Changes to a minibinder against a bacterial plasmid stabilization protein

The starting design is a 72-residue minibinder that rests two helices against a bacterial plasmid stabilization protein.

Starting design: MTEERRKEKVDLAVDFYVEMRVEGNVSSERAKAVIHKFIVKELSYIIDNEPLTAADKDEILRRGEARLKELQ

Target: MPRITFHPDVVKEVKSSYIWYQKQANGLGEDYLTELERSYQAIVELPETWPNFKKGFRRFLLSKFPFSIIYHFNGSTVFVVAVMHNSRKPGYWIERK

This is the structural model for those sequences.
């Protein structure tokens, strides 16, 4: 299976989103992390299946939360550059390569 | 994994633990479980580097609790 790495800003984004969801309802932050894990597994299993998005990045759309995982695959490594809220304009992560 | 990169990841996890406990009002038991999931998920997908260990988790929890005592 391919390697997966995360830009440090992604870790900060996931941390911030977890805290926000946990404030909304008990256990909701944990549900968010669980779906992220399942999504990361789906990406590494079939990294070239998910739709091309912008500038050579692909987008994996979460089903239960309004977020997308933005990543690049070079044939051996998945580089996650964003866990982006679907209402944000894309592009702020392009320089994260 | 270099020691510098390890320290960066550990520092982020300590910050996360403290924020969960303070801003998230998450219990010690739940915060520990989230740290375990966070570390395990990151480690499961990193092939090139030595993954964070059980000792790293213990360090995260020790430092997190120490920082909480300073805030109380």
């Amino acid at each position: 299976m391919p390697r997966i790495t995360f830009h440090p800003d992604v870790v900060k984004e996931v941390k911030s989103s977890y805290i926000w969801y946990q404030k909304q309802a008990n256990g909701l932050g944990e549900d968010y992390l669980t779906e992220l894990e399942r999504s990361y597994q789906a990406i590494v299993e079939l990294p070239e299946t998910w739709p091309n998005f912008k500038k050579g990045f692909r987008r994996f759309l979460l089903s239960k939360f309004p977020f997308s995982i933005i990543y690049h695959f070079n044939g051996s490594t998945v580089f996650v550059v964003a866990v982006m809220h679907n209402s944000r304009k894309p592009g702020y992560w392009i320089e994260r390569k | 994994m270099t020691e510098e990169r390890r320290k960066e990841k550990v520092d982020l996890a300590v910050d996360f633990y403290v924020e969960m406990r303070v801003e998230g009002n998450v219990s010690s038991e739940r915060a520990k479980a989230v740290i375990h999931k966070f570390i395990v998920k990151e480690l499961s997908y990193i092939i090139d580097n030595e993954p964070l260990t059980a000792a790293d988790k213990d360090e995260i929890l020790r430092r997190g609790e120490a920082r909480l005592k300073e805030l109380q």

From binder helix 1, Phe16, Glu19 and Met20 cover target Lys15, Tyr18 and Ile19, and the loop residue Val26 meets target Gln22. From binder helix 2, Arg30 bonds to target Asn26 and Glu30, while Val34 lies against target Tyr18 and Glu30. All structures and binding effects here are computed predictions, with no experimental measurements behind them. Every change is made in the binder, and the starting design is the first lead.

1. What happens with p.Glu23Trp in helix 1, plus p.Arg30Tyr and p.Tyr45Trp in helix 2? Result: The mutant underperforms the starting design in silico and cannot be placed reliably on the target. Tyrosine cannot keep the salt bridge from binder Arg30 to target Glu30, a plausible cost, although the two bulky tryptophans may contribute.

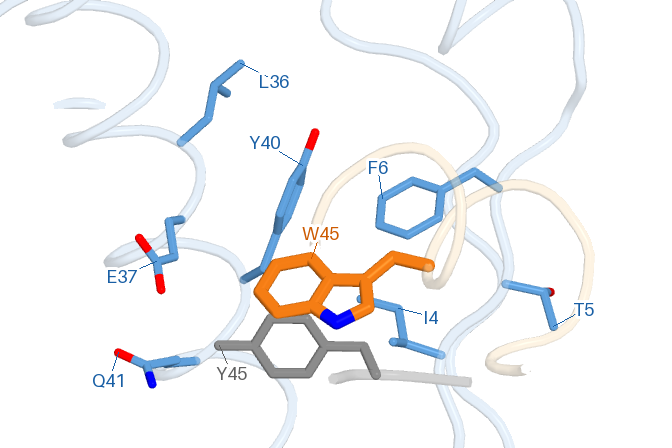
The p.Tyr45Trp change, overlaid on the earlier pose near target Ile4, Phe6 and Tyr40, with the old side chain gray, the new one orange and target residues blue. In every panel, a dashed line is a polar contact in that particular model; the text follows the consensus of the predictions, so the two can differ.

2. How do p.Glu23Asp in helix 1, p.Phe38Tyr in helix 2 and the loop change p.Asp48Asn fare? Result: By the model, this mutant is less likely to bind. The original residues only graze the target, and the mutant has no dependable pose, so contacts do not explain the decline.

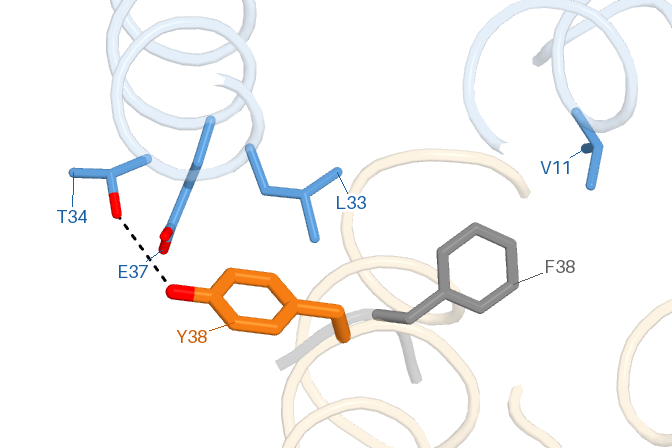
The p.Phe38Tyr change beside target Val11, Leu33, Thr34 and Glu37.

3. What follows from p.Met20Trp and p.Glu23Gln in helix 1, with p.Ile47Glu in a loop? Result: The combination is predicted to destabilize the complex, leaving its arrangement uncertain. Of the three original residues, only Met20 sits firmly on the target, against Tyr18 and Ile19. Tryptophan may fit there less easily than flexible methionine, but its effect is not isolated.

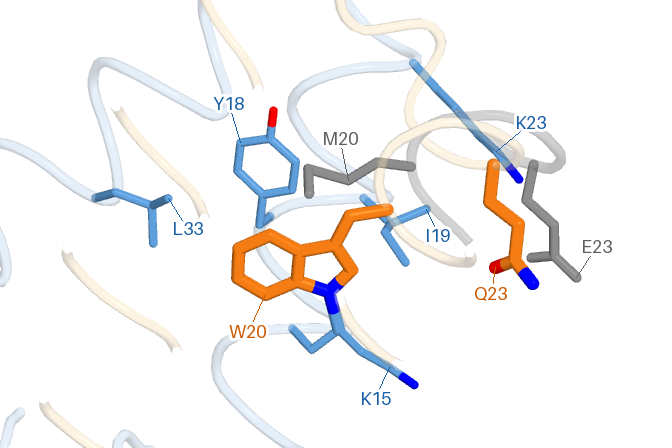
The p.Met20Trp and p.Glu23Gln changes near target Tyr18, Ile19 and Lys23.

4. What does p.Glu19Ile do by itself in helix 1? Result: It underperforms in silico, and the starting design remains the current lead. Binder Glu19 touches target Ile19 and forms a salt bridge with target Lys15. No trustworthy pose emerges with isoleucine, whose inability to pair with that positive charge is a likely cause.

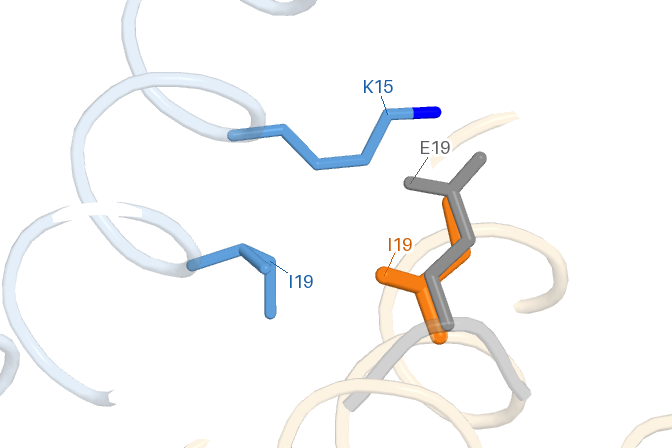
The p.Glu19Ile change with target Lys15 and Ile19.

5. What is the effect of p.Glu42Met in helix 2? Result: The modelled interface improves greatly, and this mutant becomes the current lead. Glutamate has no lasting contact here, whereas methionine nestles against target Phe6, Val11 and Val14. Its flexible, nonpolar side chain appears well suited to this hydrophobic patch. The binder also shifts, bringing its Phe16, Phe38 and Leu43 against target Val14, Thr34 and Val11, respectively.

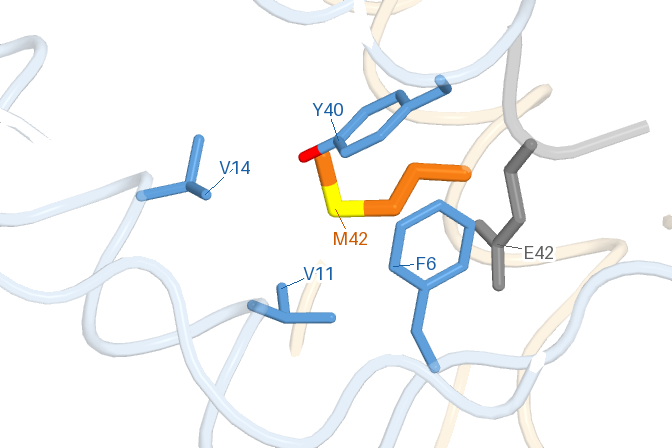
The p.Glu42Met change with target Phe6, Val11, Val14 and Tyr40.

6. What comes of the loop change p.Val26Met, with p.Arg30His and p.Tyr45Trp in helix 2? Result: The model finds this mutant far less likely to bind and cannot settle on its position. In the current lead, Arg30 pairs with target Glu30, while Tyr45 lies on target Ile4 and Phe6. Shorter, mostly neutral histidine probably gives up the salt bridge, though the other changes may share responsibility.

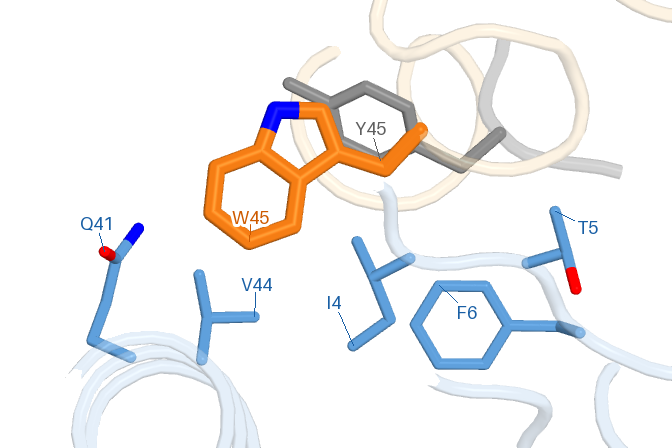
The p.Tyr45Trp change near target Ile4, Thr5 and Phe6.

7. How does the design respond to p.Met42Glu and p.Tyr45Lys, both in helix 2? Result: The modelled interface deteriorates sharply. Binder Glu42 touches and hydrogen-bonds to target Tyr40, but methionine's contacts with the hydrophobic patch are gone. Binder Lys45 still rests on target Ile4 and Phe6, without tyrosine's backbone hydrogen bond to the latter. Given mutant 5, losing methionine is the likelier cause.

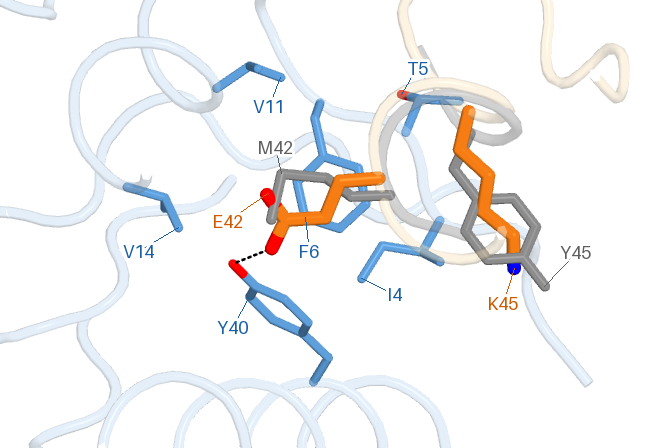
The p.Met42Glu and p.Tyr45Lys changes among target Ile4, Phe6, Val11, Val14 and Tyr40.

8. What does p.Ile46Pro do in the loop after helix 2? Result: It performs about the same in silico and is not kept. Isoleucine contacts target Pro8 and Val11, while proline only brushes target Ile4 and Thr5. Hydrogen bonds from binder Tyr45 and Asn49 to the target backbone also disappear. The contacts do not explain why these losses cost so little.

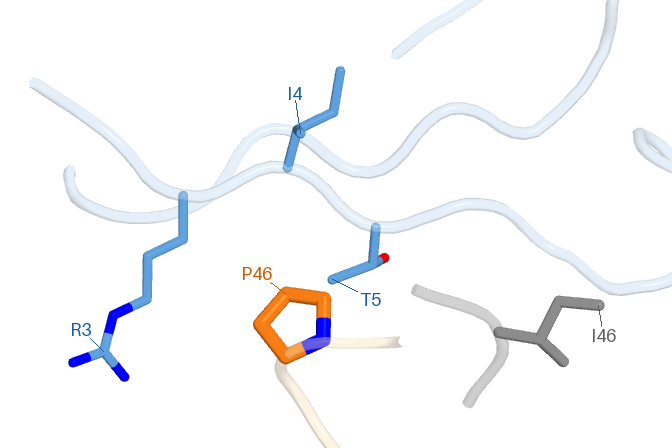
The p.Ile46Pro change near target Arg3, Ile4 and Thr5, with the old binder overlaid on the new pose.

9. What happens when p.Glu19Asp in helix 1 accompanies p.Met42Glu in helix 2? Result: The pair is predicted to destabilize the complex. The shorter binder Asp19 keeps the salt bridge to target Lys15 but no longer reaches target Ile19, and binder Glu42 finds no stable partner. Leaving the hydrophobic patch again seems costly, although aspartate may play a part.

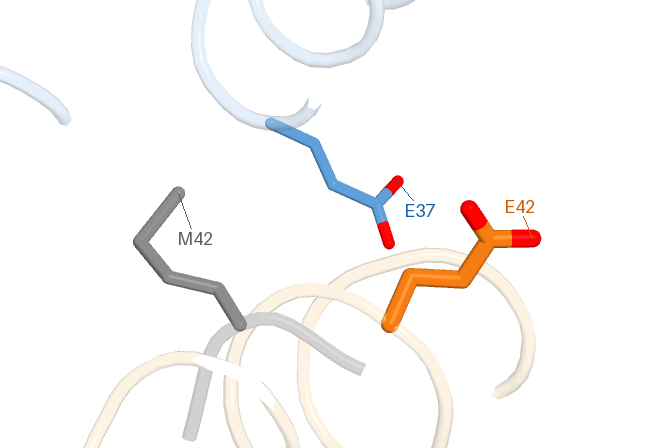
The p.Met42Glu change near target Glu37, with the old binder overlaid on the new pose.

10. How does p.Leu43Met in helix 2 fare? Result: Predicted binding is essentially unchanged, so the current lead stands. Both side chains touch target Val11, suggesting that either nonpolar residue serves. A new backbone hydrogen bond between binder Ile47 and target Phe6 brings no evident advantage.

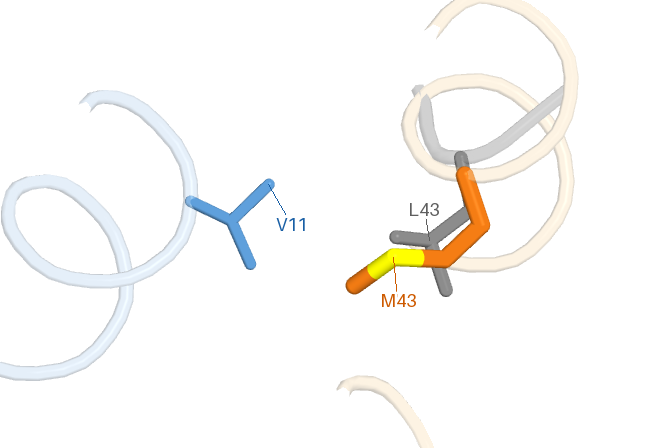
The p.Leu43Met change beside target Val11.

11. What follows from p.Tyr45Lys at the end of helix 2 and p.Ile47Arg in the adjoining loop? Result: The mutant far outperforms the current lead in silico and replaces it. Binder Lys45 loses contact with target Ile4 but retains the packing and backbone hydrogen bond with target Phe6. Where isoleucine touches target Pro8, binder Arg47 forms its own backbone bond with target Phe6, lies against target Phe79 and Lys97, and hydrogen-bonds to the latter's backbone. Binder Leu12 also gains contact with target Val11 and Lys15. Arginine's reach may help, but neither change is tested alone.

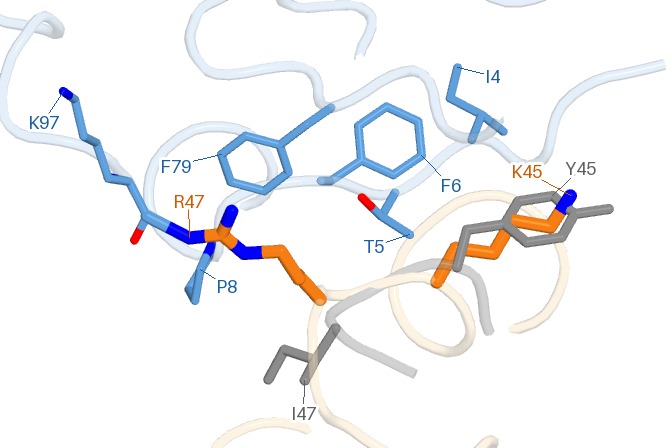
The p.Ile47Arg and p.Tyr45Lys changes with target Phe6, Pro8, Phe79 and Lys97.

12. What is the effect of p.Gly24Ala in helix 1, p.Phe38Tyr in helix 2 and the loop change p.Ile46Val? Result: Together they are predicted to stabilize the complex, and all three pass into the current lead. Binder Ala24 rests against target Gln22, replacing glycine's backbone hydrogen bond. Binder Tyr38 trades phenylalanine's contact with target Val11 for target Leu33 and Glu37, plus a hydrogen bond to target Thr34. The smaller binder Val46 keeps target Pro8 but loses Val11. Tyrosine's hydroxyl and alanine's preference for helices could both help, though the same tyrosine appears in the underperforming mutant 2, so context may matter.

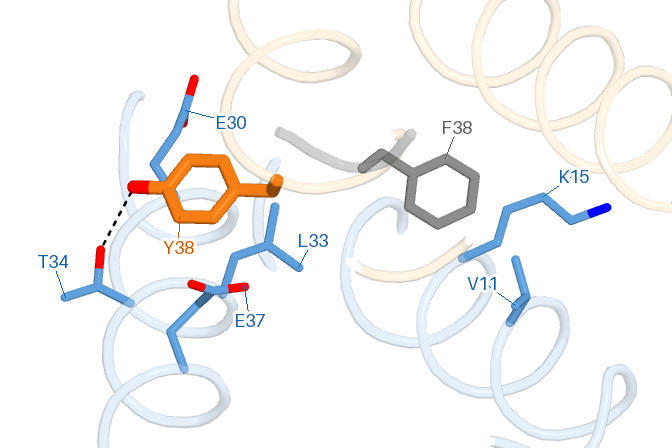
The p.Phe38Tyr change among target Val11, Leu33, Thr34 and Glu37.

13. What does p.Phe16Trp do in helix 1? Result: Binding becomes much less likely, by the model. Phenylalanine sits against target Val14, Lys15 and Tyr18, whereas tryptophan lies toward target Val11, Lys12 and Lys15. Binder Glu8 loses target Pro8, and binder Leu12 loses target Val11 and Lys12. The larger ring seems to unseat this part of helix 1, despite new contacts elsewhere.

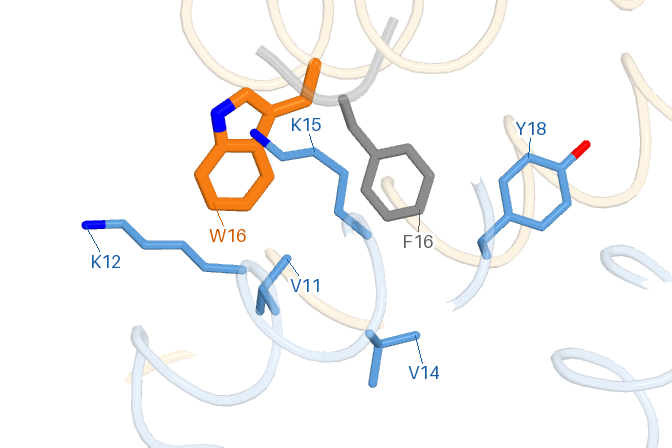
The p.Phe16Trp change with target Val11, Lys12, Val14, Lys15 and Tyr18.

14. How do p.Glu19Leu in helix 1 and the loop changes p.Val26Asn and p.Arg47Met fare? Result: They underperform by a wide margin in silico, with no credible placement on the target. Leucine cannot form the salt bridge with target Lys15, echoing mutant 4. Replacing binder Arg47, which now contacts target Phe6 and Pro8, may add to the cost, while binder Val26 has only glancing contacts to lose.

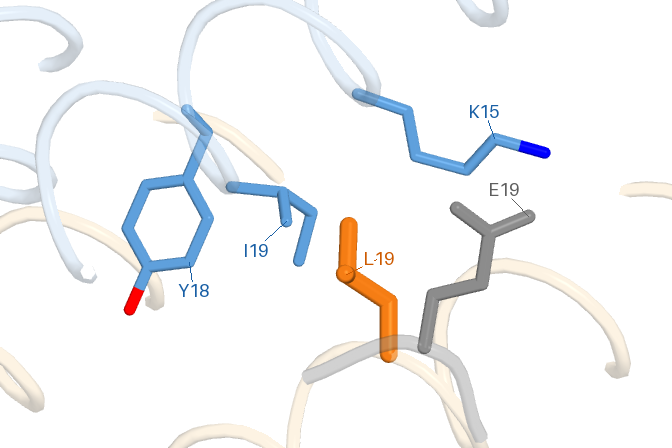
The p.Glu19Leu change, overlaid on the earlier pose beside target Lys15, Tyr18 and Ile19.

15. What comes of p.Met42Val in helix 2 with the loop change p.Asn49Asp? Result: This pair is predicted to destabilize the complex severely. Valine reaches target Phe6 but not Val11 or Val14, suggesting that length matters as well as hydrophobicity. Binder Asp49 also loses asparagine's hydrogen bond to the backbone of target Ile4, so either change could contribute.

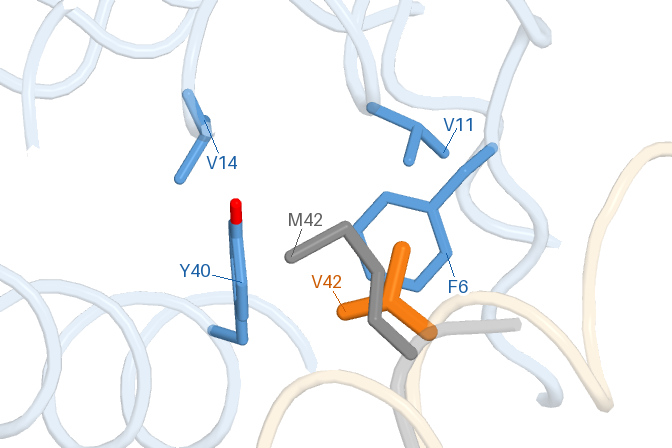
The p.Met42Val change with target Phe6, Val11, Val14 and Tyr40.

16. What happens with p.Phe16Leu in helix 1 and p.Val34Lys in helix 2? Result: The modelled interface deteriorates greatly, and the current lead stays. Binder Leu16 touches target Val11 and Lys15, giving up Val14 and Tyr18. Binder Lys34 keeps target Glu30, adds target Leu33 and hydrogen-bonds to target Thr34, but it too leaves target Tyr18. Poorer packing around that ring may be responsible, though the two effects cannot be separated.

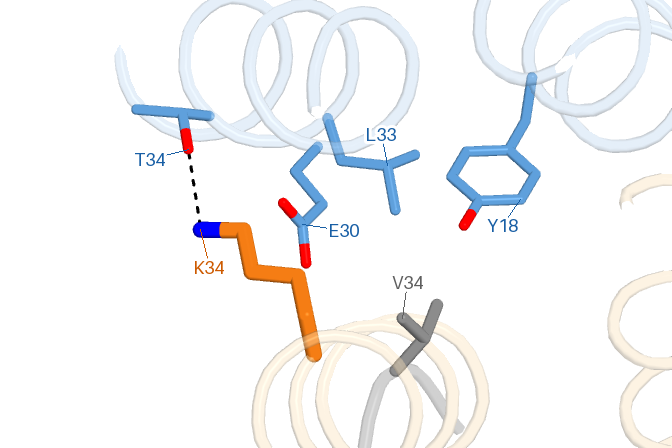
The p.Val34Lys change among target Tyr18, Glu30, Leu33 and Thr34.

The best design overall is mutant 12, which far outperforms the start in silico and has a confidently predicted interface. It carries p.Gly24Ala, p.Phe38Tyr, p.Glu42Met, p.Tyr45Lys, p.Ile46Val and p.Ile47Arg.

Final design: MTEERRKEKVDLAVDFYVEMRVEANVSSERAKAVIHKYIVKMLSKVRDNEPLTAADKDEILRRGEARLKELQ

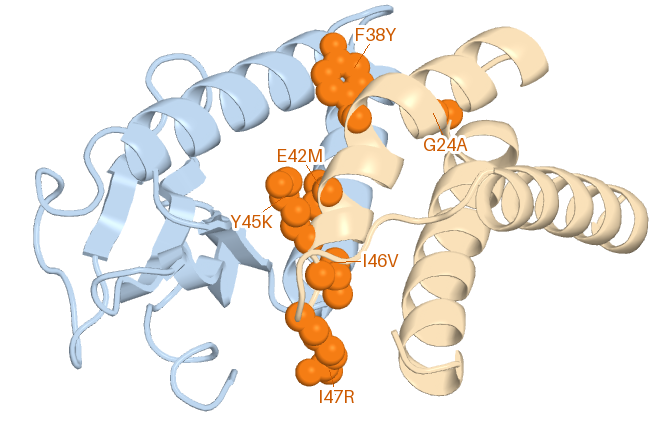
The whole final complex, with the target pale blue, the binder pale orange and side chains that differ from the start as orange spheres.

What does this target want from a binder? The predictions most clearly favor a long, nonpolar methionine at binder position 42, spanning target Phe6, Val11 and Val14. They also favor phenylalanine at binder position 16, which joins binder Met20 and Val34 around target Tyr18. Complementary charges flank this core: binder Glu19 pairs with target Lys15 and, with support only from combined changes, binder Arg30 appears to suit target Glu30.

At the edges, the predictions favor binder Lys45 and Arg47 as a pair, both bonded backbone to backbone with target Phe6, and binder Ala24, Tyr38 and Val46 as a group. Binder positions 43 and 46 show some tolerance. The choices to avoid, by the model, are glutamate and probably a short side chain at binder position 42, tryptophan and possibly leucine at 16, and loss of the charge at 19 or, less certainly, at 30.